A small helical binder on an LprI-like protein from Herbaspirillum

The binder covers a helical face of the target, the lysozyme inhibitor LprI-like N-terminal domain-containing protein from Herbaspirillum. This face mixes exposed leucines with arginines and other polar side chains. The starting design, an 86-residue minibinder, meets it with its first and third helices.

Target sequence: MKALLRSLSLLGALLVLGSQAAQAADCTKAATQAEMNACASQTLTQSDADLNATYMAYRDKLDRARQNELREVQLAWLKYRDLSCRFESAASAGGSVAATVRQTCLAEKTRQRTDELKALAGCQEGDVACVR

Starting binder sequence: MIDALYDALDKLIWLLLTRRSFESPESIEEALERLLEEADEDDEDFKEAAEEDEELERVAEDEAAEFDDLREGIEEIIEDLREEAQ

All structures and binding effects here are computed estimates that only experiments could confirm. Each round swaps one or more binder residues in the running best, initially the starting design.

Round 1 puts tyrosine in place of Asp10, which hydrogen-bonds to the target's Tyr55 and forms salt bridges with its Arg59 and Arg71. Predicted binding strength is lower than for the running best, and the swap is dropped. The model cannot place the variant reliably. A bulky, neutral ring is probably a poor substitute for a compact negative charge between arginines.

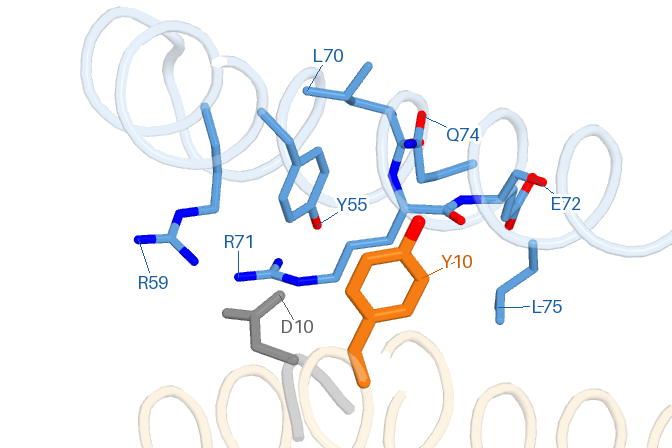
Tyrosine in place of Asp10, laid onto the earlier pose near Tyr55, Arg59 and Arg71, with the old side chain gray, the new one orange and target residues blue. Dashes in these pictures mark polar contacts in a single prediction; the text counts only contacts that most of the models share.

Round 2 puts asparagine in place of Tyr6, threonine in place of Arg20 and tryptophan in place of Glu84. On the target, Tyr6 lies against Arg64, Asn68 and Arg71 and hydrogen-bonds to Asn68, Arg20 grazes Leu44, and Glu84 pairs with Arg86. Modelled with the target, the variant is seemingly a weaker binder and is set aside. Its placement is uncertain, and losing either the broad ring or the salt bridge could be responsible.

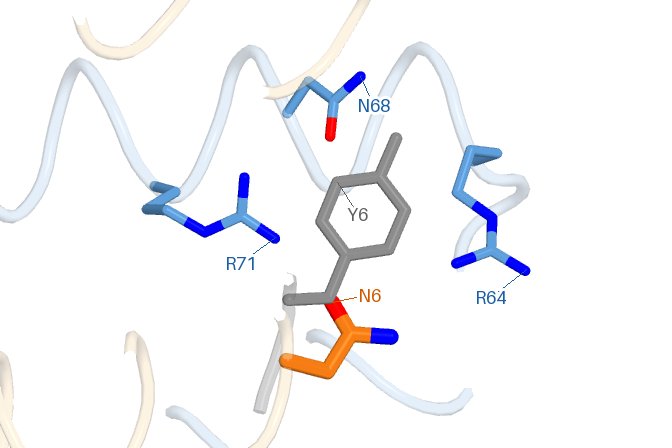
Asparagine in place of Tyr6, with the target's Arg64, Asn68 and Arg71.

Round 3 puts glutamine in place of Ile13, which nestles among the target's Tyr55, Arg71, Gln74 and Leu75. Under this swap the interface is predicted to weaken, so isoleucine stays. No dependable pose emerges. The surrounding ring and hydrocarbon segments likely favor a compact nonpolar partner over an amide that must shed water.

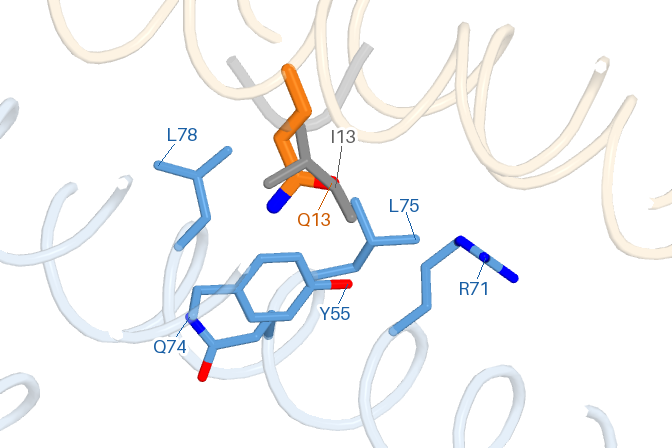
Glutamine in place of Ile13, with the target's Tyr55, Arg71, Gln74, Leu75 and Leu78.

Round 4 puts threonine in place of Ile2, glutamate in place of Asp10, tyrosine in place of Leu16 and glutamine in place of Glu84. On the target, Ile2 brushes Arg64, Asp10 holds Tyr55, Arg59 and Arg71, Leu16 rests on Leu78, and Glu84 pairs with Arg86. Swapped into the running best, the set is predicted to impair binding and is discarded. The pose is unresolved. Glutamate keeps the charge at position 10 but may reach too far, though the other swaps could equally be the cause.

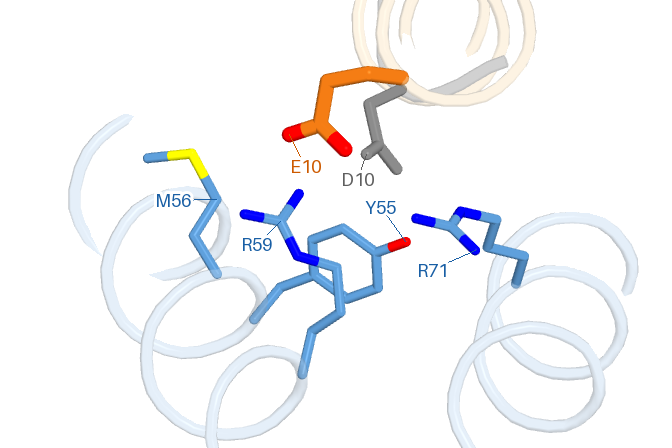
Glutamate in place of Asp10, laid onto the earlier pose near the target's Tyr55, Met56, Arg59 and Arg71.

Round 5 puts aspartate in place of Ile13, the residue cradled by the target's Tyr55, Arg71, Gln74 and Leu75. Relative to the running best, this makes the predicted interaction weaker, and isoleucine remains. The variant has no trustworthy pose. As with glutamine, burying a polar group seems costly here, even with the target's Arg71 nearby.

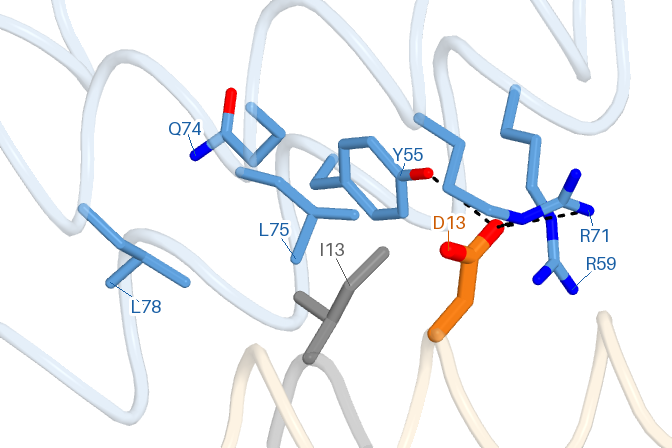
Aspartate in place of Ile13, with target residues including Tyr55, Arg71 and Leu75.

Round 6 puts tyrosine in place of Leu9, glutamine in place of Leu17 and arginine in place of Phe22. Leu9 leans on the target's Arg71, and Phe22 has no lasting contact. Leu17 sits against the target's Asp48, Leu51, Trp77 and Leu78, with a backbone hydrogen bond to Arg81. Predicted binding strength is higher, and the variant becomes the running best.

Tyr9 still leans on the target's Arg71, and Arg22 finds no steady partner. Gln17 keeps the leucine's contacts except Trp77 and adds a hydrogen bond to the backbone of the target's Asp48. The binder's Trp14 also reaches Asp48, while its Leu16 and Ile77 loosen from the target's leucines. Glutamine may suit a site with both greasy and polar walls, but its contribution is not isolated.

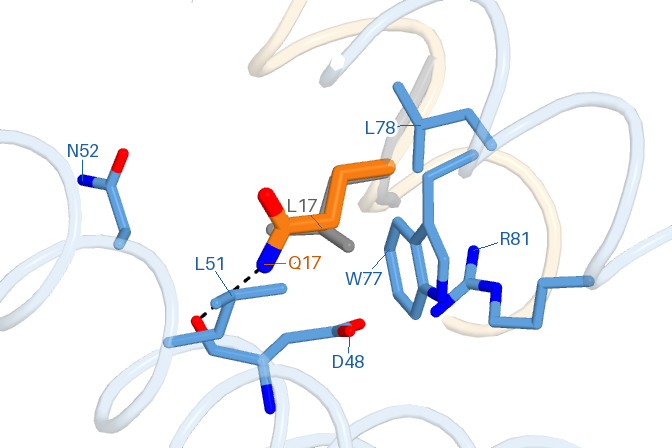
Glutamine in place of Leu17, with target residues including Asp48, Leu51, Leu78 and Arg81.

Round 7 puts arginine in place of Leu12, which touches the target's Leu75. The modelled variant is seemingly no different as a binder and is not adopted. Arg12 makes no steady contact, and the pose shifts. The binder's Asp7 gains a salt bridge to the target's Arg59, while its Asp10 loses the hydrogen bond to Tyr55 and its Tyr6 and Tyr9 leave Arg71. Gains and losses may roughly cancel.

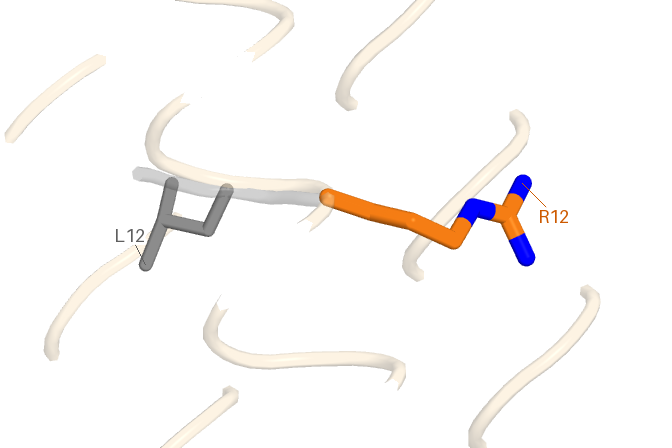
Arginine in place of Leu12, with the old binder laid onto the new pose and no target residue close enough to draw.

Round 8 puts valine in place of Leu12, again the neighbor of the target's Leu75. Under this swap the interface is expected to be neither stronger nor weaker, so leucine stays. Val12 falls short of Leu75, which the binder's Ile77 now meets, and the binder's Glu84 loses its salt bridge to Arg86. With both arginine and valine tolerated, position 12 appears peripheral.

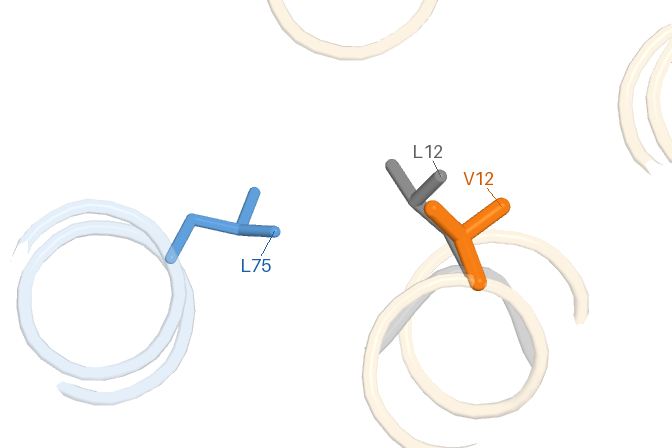
Valine in place of Leu12, with the target's Leu75.

Round 9 puts tyrosine in place of Glu66, a third-helix residue that now only skims the target's Asn68. Swapped into the running best, it is predicted to boost binding greatly and is carried forward. Tyr66 lies against Asn68 and the pose shifts, moving the binder's Arg20 away from the target's like-charged Arg102 and from Leu106, but bringing its Asp69 near the target's Glu72. A flat ring plausibly covers the asparagine better than a flexible acid does, and the repositioning may also contribute.

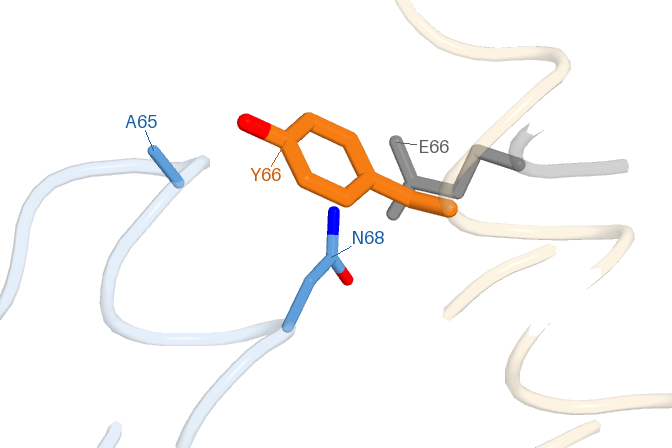
Tyrosine in place of Glu66, with the target's Ala65 and Asn68.

Round 10 puts methionine in place of Gln17, glutamate in place of Asp45 and serine in place of Ile77. Gln17 by now hydrogen-bonds to both the backbone and side chain of the target's Asp48, Asp45 has no steady contact, and Ile77 grazes the target's Leu75. Relative to the running best, the predicted interaction is much weaker, and the set is dropped. Met17 fits against the target's Leu51, Asn52 and Leu78 and keeps the backbone bond to Arg81, while Glu45 and Ser77 find no partner. The lost bonds to Asp48 are a likely cost, though serine could also unsettle the third helix.

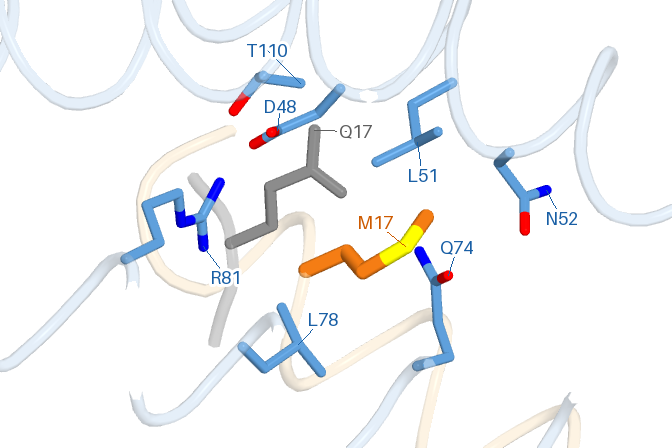
Methionine in place of Gln17, with target residues including Asp48, Leu51, Asn52 and Leu78.

Round 11 puts tryptophan in place of Leu16 and histidine in place of both Gln17 and Arg22. On the target, Leu16 lightly touches Leu75, Leu78 and Arg81, Gln17 bonds to Asp48, and Arg22, in a loop, now hydrogen-bonds to Ser41 and Thr45. Predicted binding strength is far lower, so nothing is kept. The model finds no convincing arrangement. Adjacent rings may crowd the site, and histidine lacks arginine's reach.

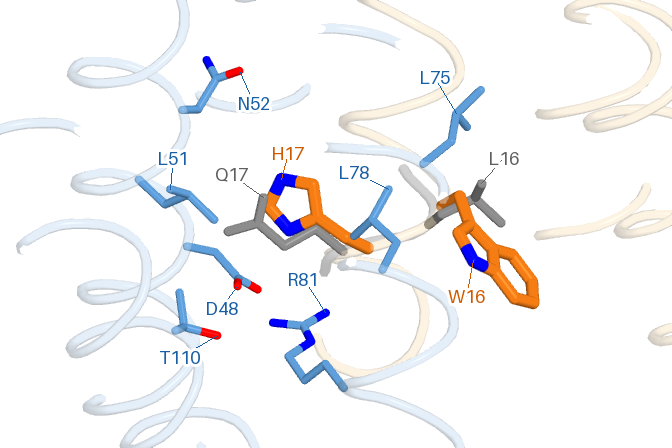
Histidine in place of Gln17 and tryptophan in place of Leu16, with target residues including Asp48, Leu75 and Leu78.

Round 12 puts phenylalanine in place of Trp14, glutamate in place of both Asp45 and Tyr66, and tyrosine in place of Glu63. Trp14 covers the target's Asp48 and Asn52, Glu63 and Tyr66 both meet its Asn68, and Asp45 is free of the target. The modelled variant is seemingly a much weaker binder and is discarded. On the target, Phe14 retains only Asn52, Tyr63 bonds to and lies against Arg64, and Glu66 contacts and hydrogen-bonds to Asn68. Glu45 stays free. The decline fits the preference for tyrosine at 66 in round 9, although the smaller ring at 14 may matter too.

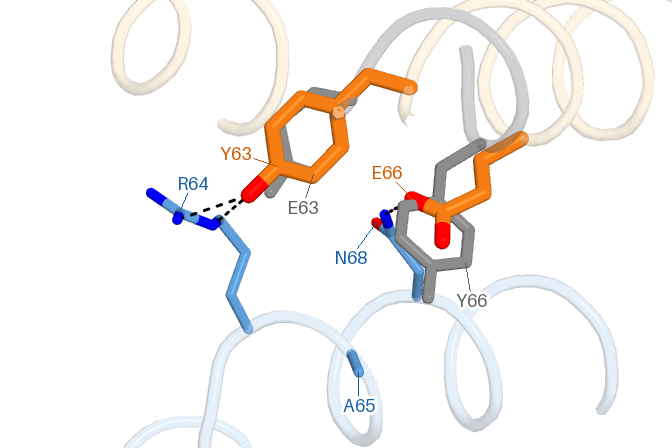
Glutamate in place of Tyr66 and tyrosine in place of Glu63, with the target's Arg64, Ala65 and Asn68.

Round 13 puts tyrosine in place of Ile13, asparagine in place of both Asp42 and Asp45, and serine in place of Glu84. On the target, Ile13 contacts Arg71, Gln74 and Leu75, and Glu84 pairs with Arg86; neither aspartate has a steady partner. Under these swaps the interface is predicted to become far weaker, and they are dropped. No reliable pose is found. Tyrosine may be too large for the isoleucine's niche, and the removal of negative charge could add to the loss.

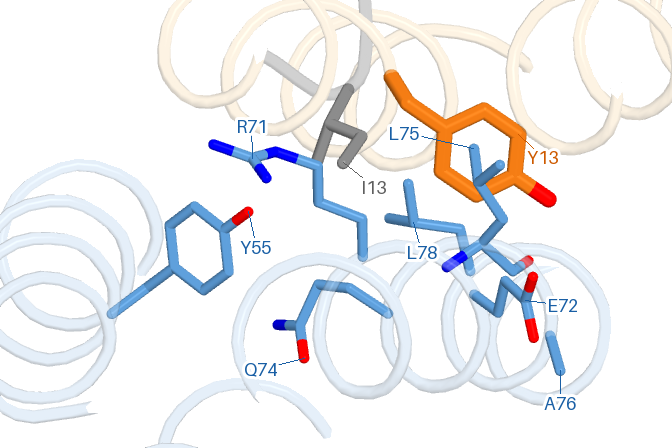
Tyrosine in place of Ile13, laid onto the earlier pose among target residues including Tyr55, Arg71, Gln74 and Leu75.

Round 14 puts phenylalanine in place of both Asp3 and Tyr66, and methionine in place of Glu38. Asp3 forms a salt bridge with the target's Arg64, Tyr66 rests on its Asn68, and Glu38 makes no lasting contact. Swapped into the running best, the set is predicted to impair binding severely and is not retained. The binder's position is uncertain, so the loss of the acids cannot be separated from that of the tyrosine hydroxyl.

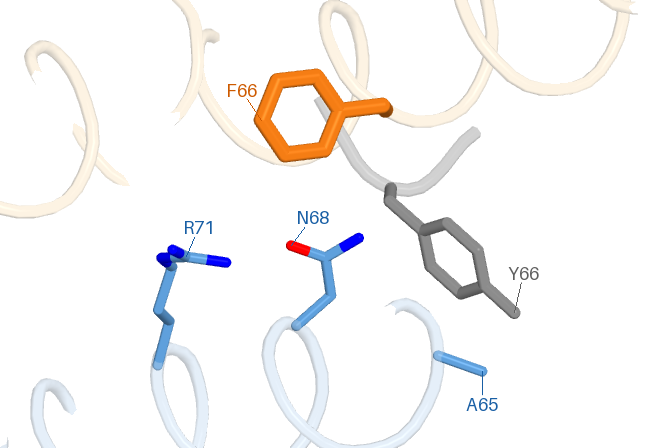
Phenylalanine in place of Tyr66, laid onto the earlier pose near the target's Ala65, Asn68 and Arg71.

Round 15 puts glutamate in place of Arg34, Asp43 and Lys47, all in the second helix, and lysine in place of Ala60 in the third. None has a steady target contact. Relative to the running best, the predicted interaction is stronger, and the set is carried forward. The new side chains also stay clear of the target. The binder's Glu63 takes over from Asp3 in pairing with the target's Arg64, and its Tyr6 leaves Asn68. These contacts do not explain the gain, though a more negative binder may suit this arginine-rich face.

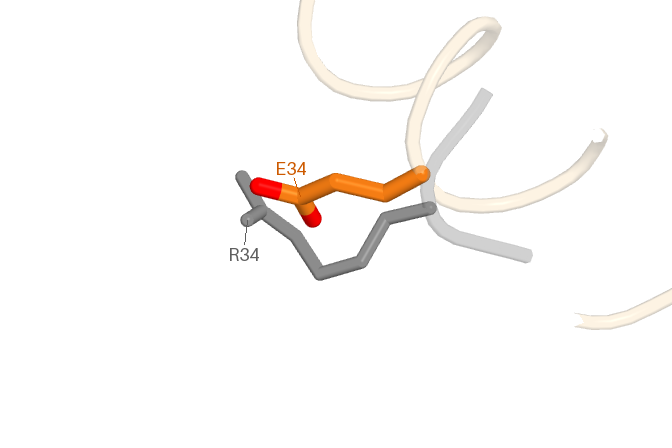
Glutamate in place of Arg34, with no target residue close enough to draw.

Round 16 puts serine in place of Asp10, leucine in place of Glu76 and glutamate in place of Ile77. On the target, Asp10 engages Tyr55, Arg59 and Arg71, Glu76 pairs with Lys79, and Ile77 brushes Leu75. Predicted binding strength is far lower, and the running best stands. Ser10 keeps only a hydrogen bond to the target's Arg59, Leu76 has no partner, and Glu77 just reaches Lys79. The pose shifts, drawing the binder's Ile13 off Arg71 and its Leu16 off Leu78. The missing salt bridges are the likeliest cause, consistent with round 1.

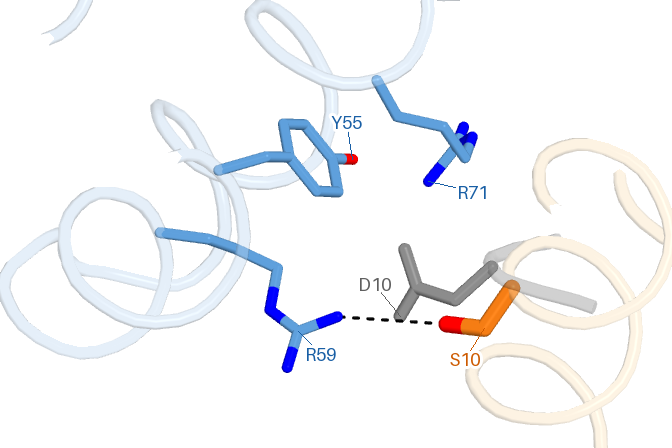
Serine in place of Asp10, with the target's Tyr55, Arg59 and Arg71.

Round 17 puts leucine in place of Ile2, tryptophan in place of Arg20 and methionine in place of Ile77. Ile2 has no steady contact, Arg20 sits near the target's like-charged Arg86, and Ile77 skims its Leu75. The modelled variant is seemingly a weaker binder and is set aside. Leu2 reaches the target's Arg64, Trp20 grazes its Asp82 and Arg86, and Met77 makes no lasting contact. The binder's Glu76 loses its salt bridge to Lys79, which may outweigh any relief of repulsion.

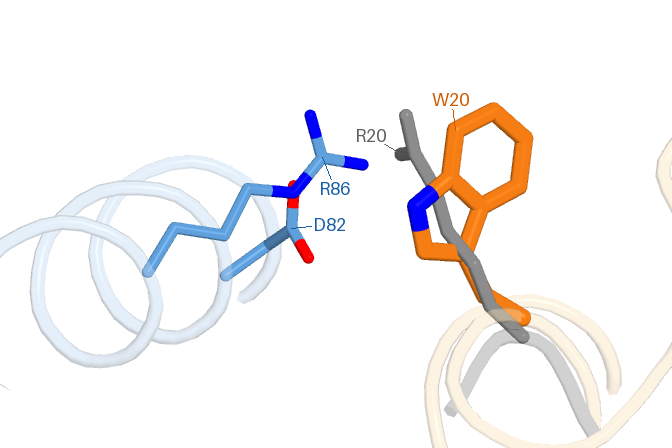
Tryptophan in place of Arg20, with the target's Asp82 and Arg86.

Round 18 puts isoleucine in place of Leu16, glutamate in place of Gln17 and tyrosine in place of Glu63. On the target, Leu16 rests on Leu78, Gln17 bonds to Asp48, and Glu63 pairs with Arg64. Under these swaps the interface is predicted to weaken greatly, and none is kept. The binder adopts a different pose, with Ile16 out of contact, Glu17 against the target's Leu75 and Tyr63 grazing its Met1. Glutamate cannot donate glutamine's hydrogen bonds and would probably repel Asp48, which may help explain the move.

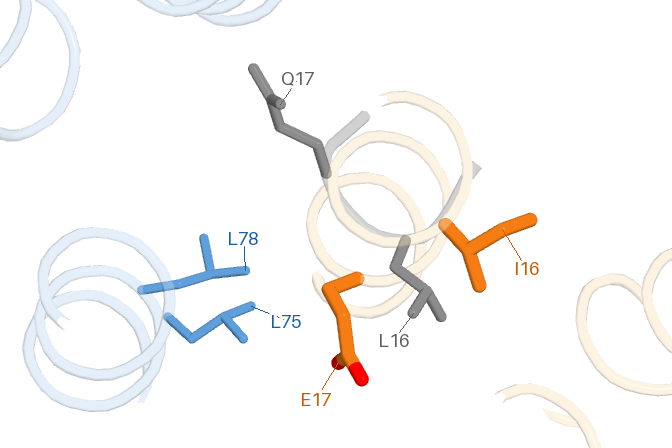
Glutamate in place of Gln17 and isoleucine in place of Leu16, with the old binder laid onto the new pose near the target's Leu75 and Leu78.

Round 19 puts threonine in place of Ile2, tyrosine in place of Gln17, lysine in place of Arg20 and histidine in place of Asp62. Ile2 is free of the target, while Gln17 bonds to the target's Asp48, Arg20 lies near its Arg86, and Asp62 pairs with its Arg64. Swapped into the running best, the set is predicted to impair binding sharply and is dropped. No pose is dependable. Crowding at position 17 and the lost acid at 62 are both plausible causes.

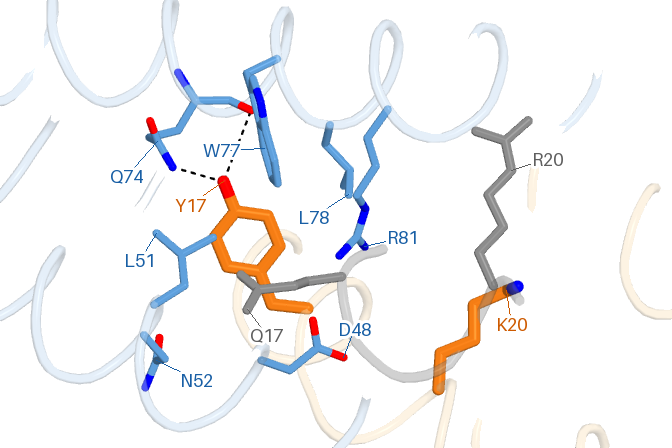
Tyrosine in place of Gln17 and lysine in place of Arg20, with target residues including Asp48, Leu51, Leu78 and Arg81.

The best design overall is that of round 15, with a confidently modelled interface and predicted binding far stronger than at the start. It carries Tyr9, Gln17 and Arg22 from round 6, Tyr66 from round 9, and Glu34, Glu43, Glu47 and Lys60 from round 15.

Final binder sequence: MIDALYDAYDKLIWLLQTRRSRESPESIEEALEELLEEADEDEEDFEEAAEEDEELERVKEDEAAYFDDLREGIEEIIEDLREEAQ

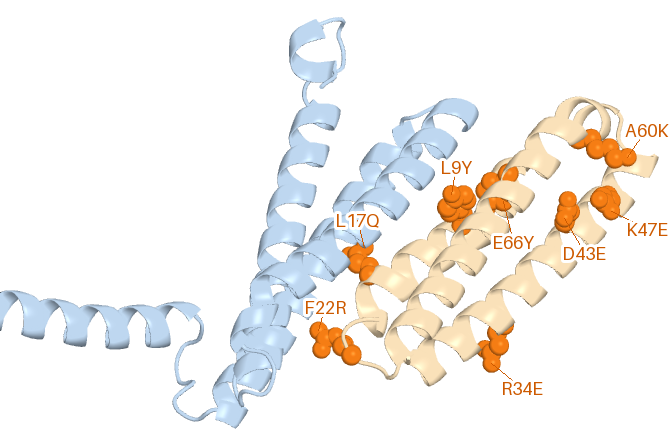
The final complex, with the target pale blue, the binder pale orange and side chains that differ from the start as orange spheres.

The predictions favor a first helix with aspartate at position 10, facing the target's Tyr55, Arg59 and Arg71, and a compact nonpolar residue at 13, against its Arg71, Gln74 and Leu78. On the third helix they favor tyrosine at 66, over the target's Asn68. Single swaps support these choices, whereas position 12 tolerates change.

On the less direct evidence of combined swaps, they favor glutamine at 17, bonding to the target's Asp48 beside Leu51 and Leu78, and keeping aromatic residues at 6, 9 and 14 and leucine at 16. In the final model, the binder's Arg22 reaches the target's Ser41 and Thr45, and its acids meet the target's Arg64 (from 62 and 63), Lys79 (from 76 and 80) and Arg86 (from 84). The predictions discourage removing the charge at 10, placing a polar group at 13, introducing a ring at 13 or 17 or an acid at 17, and stripping away the acids that face the target's basic residues.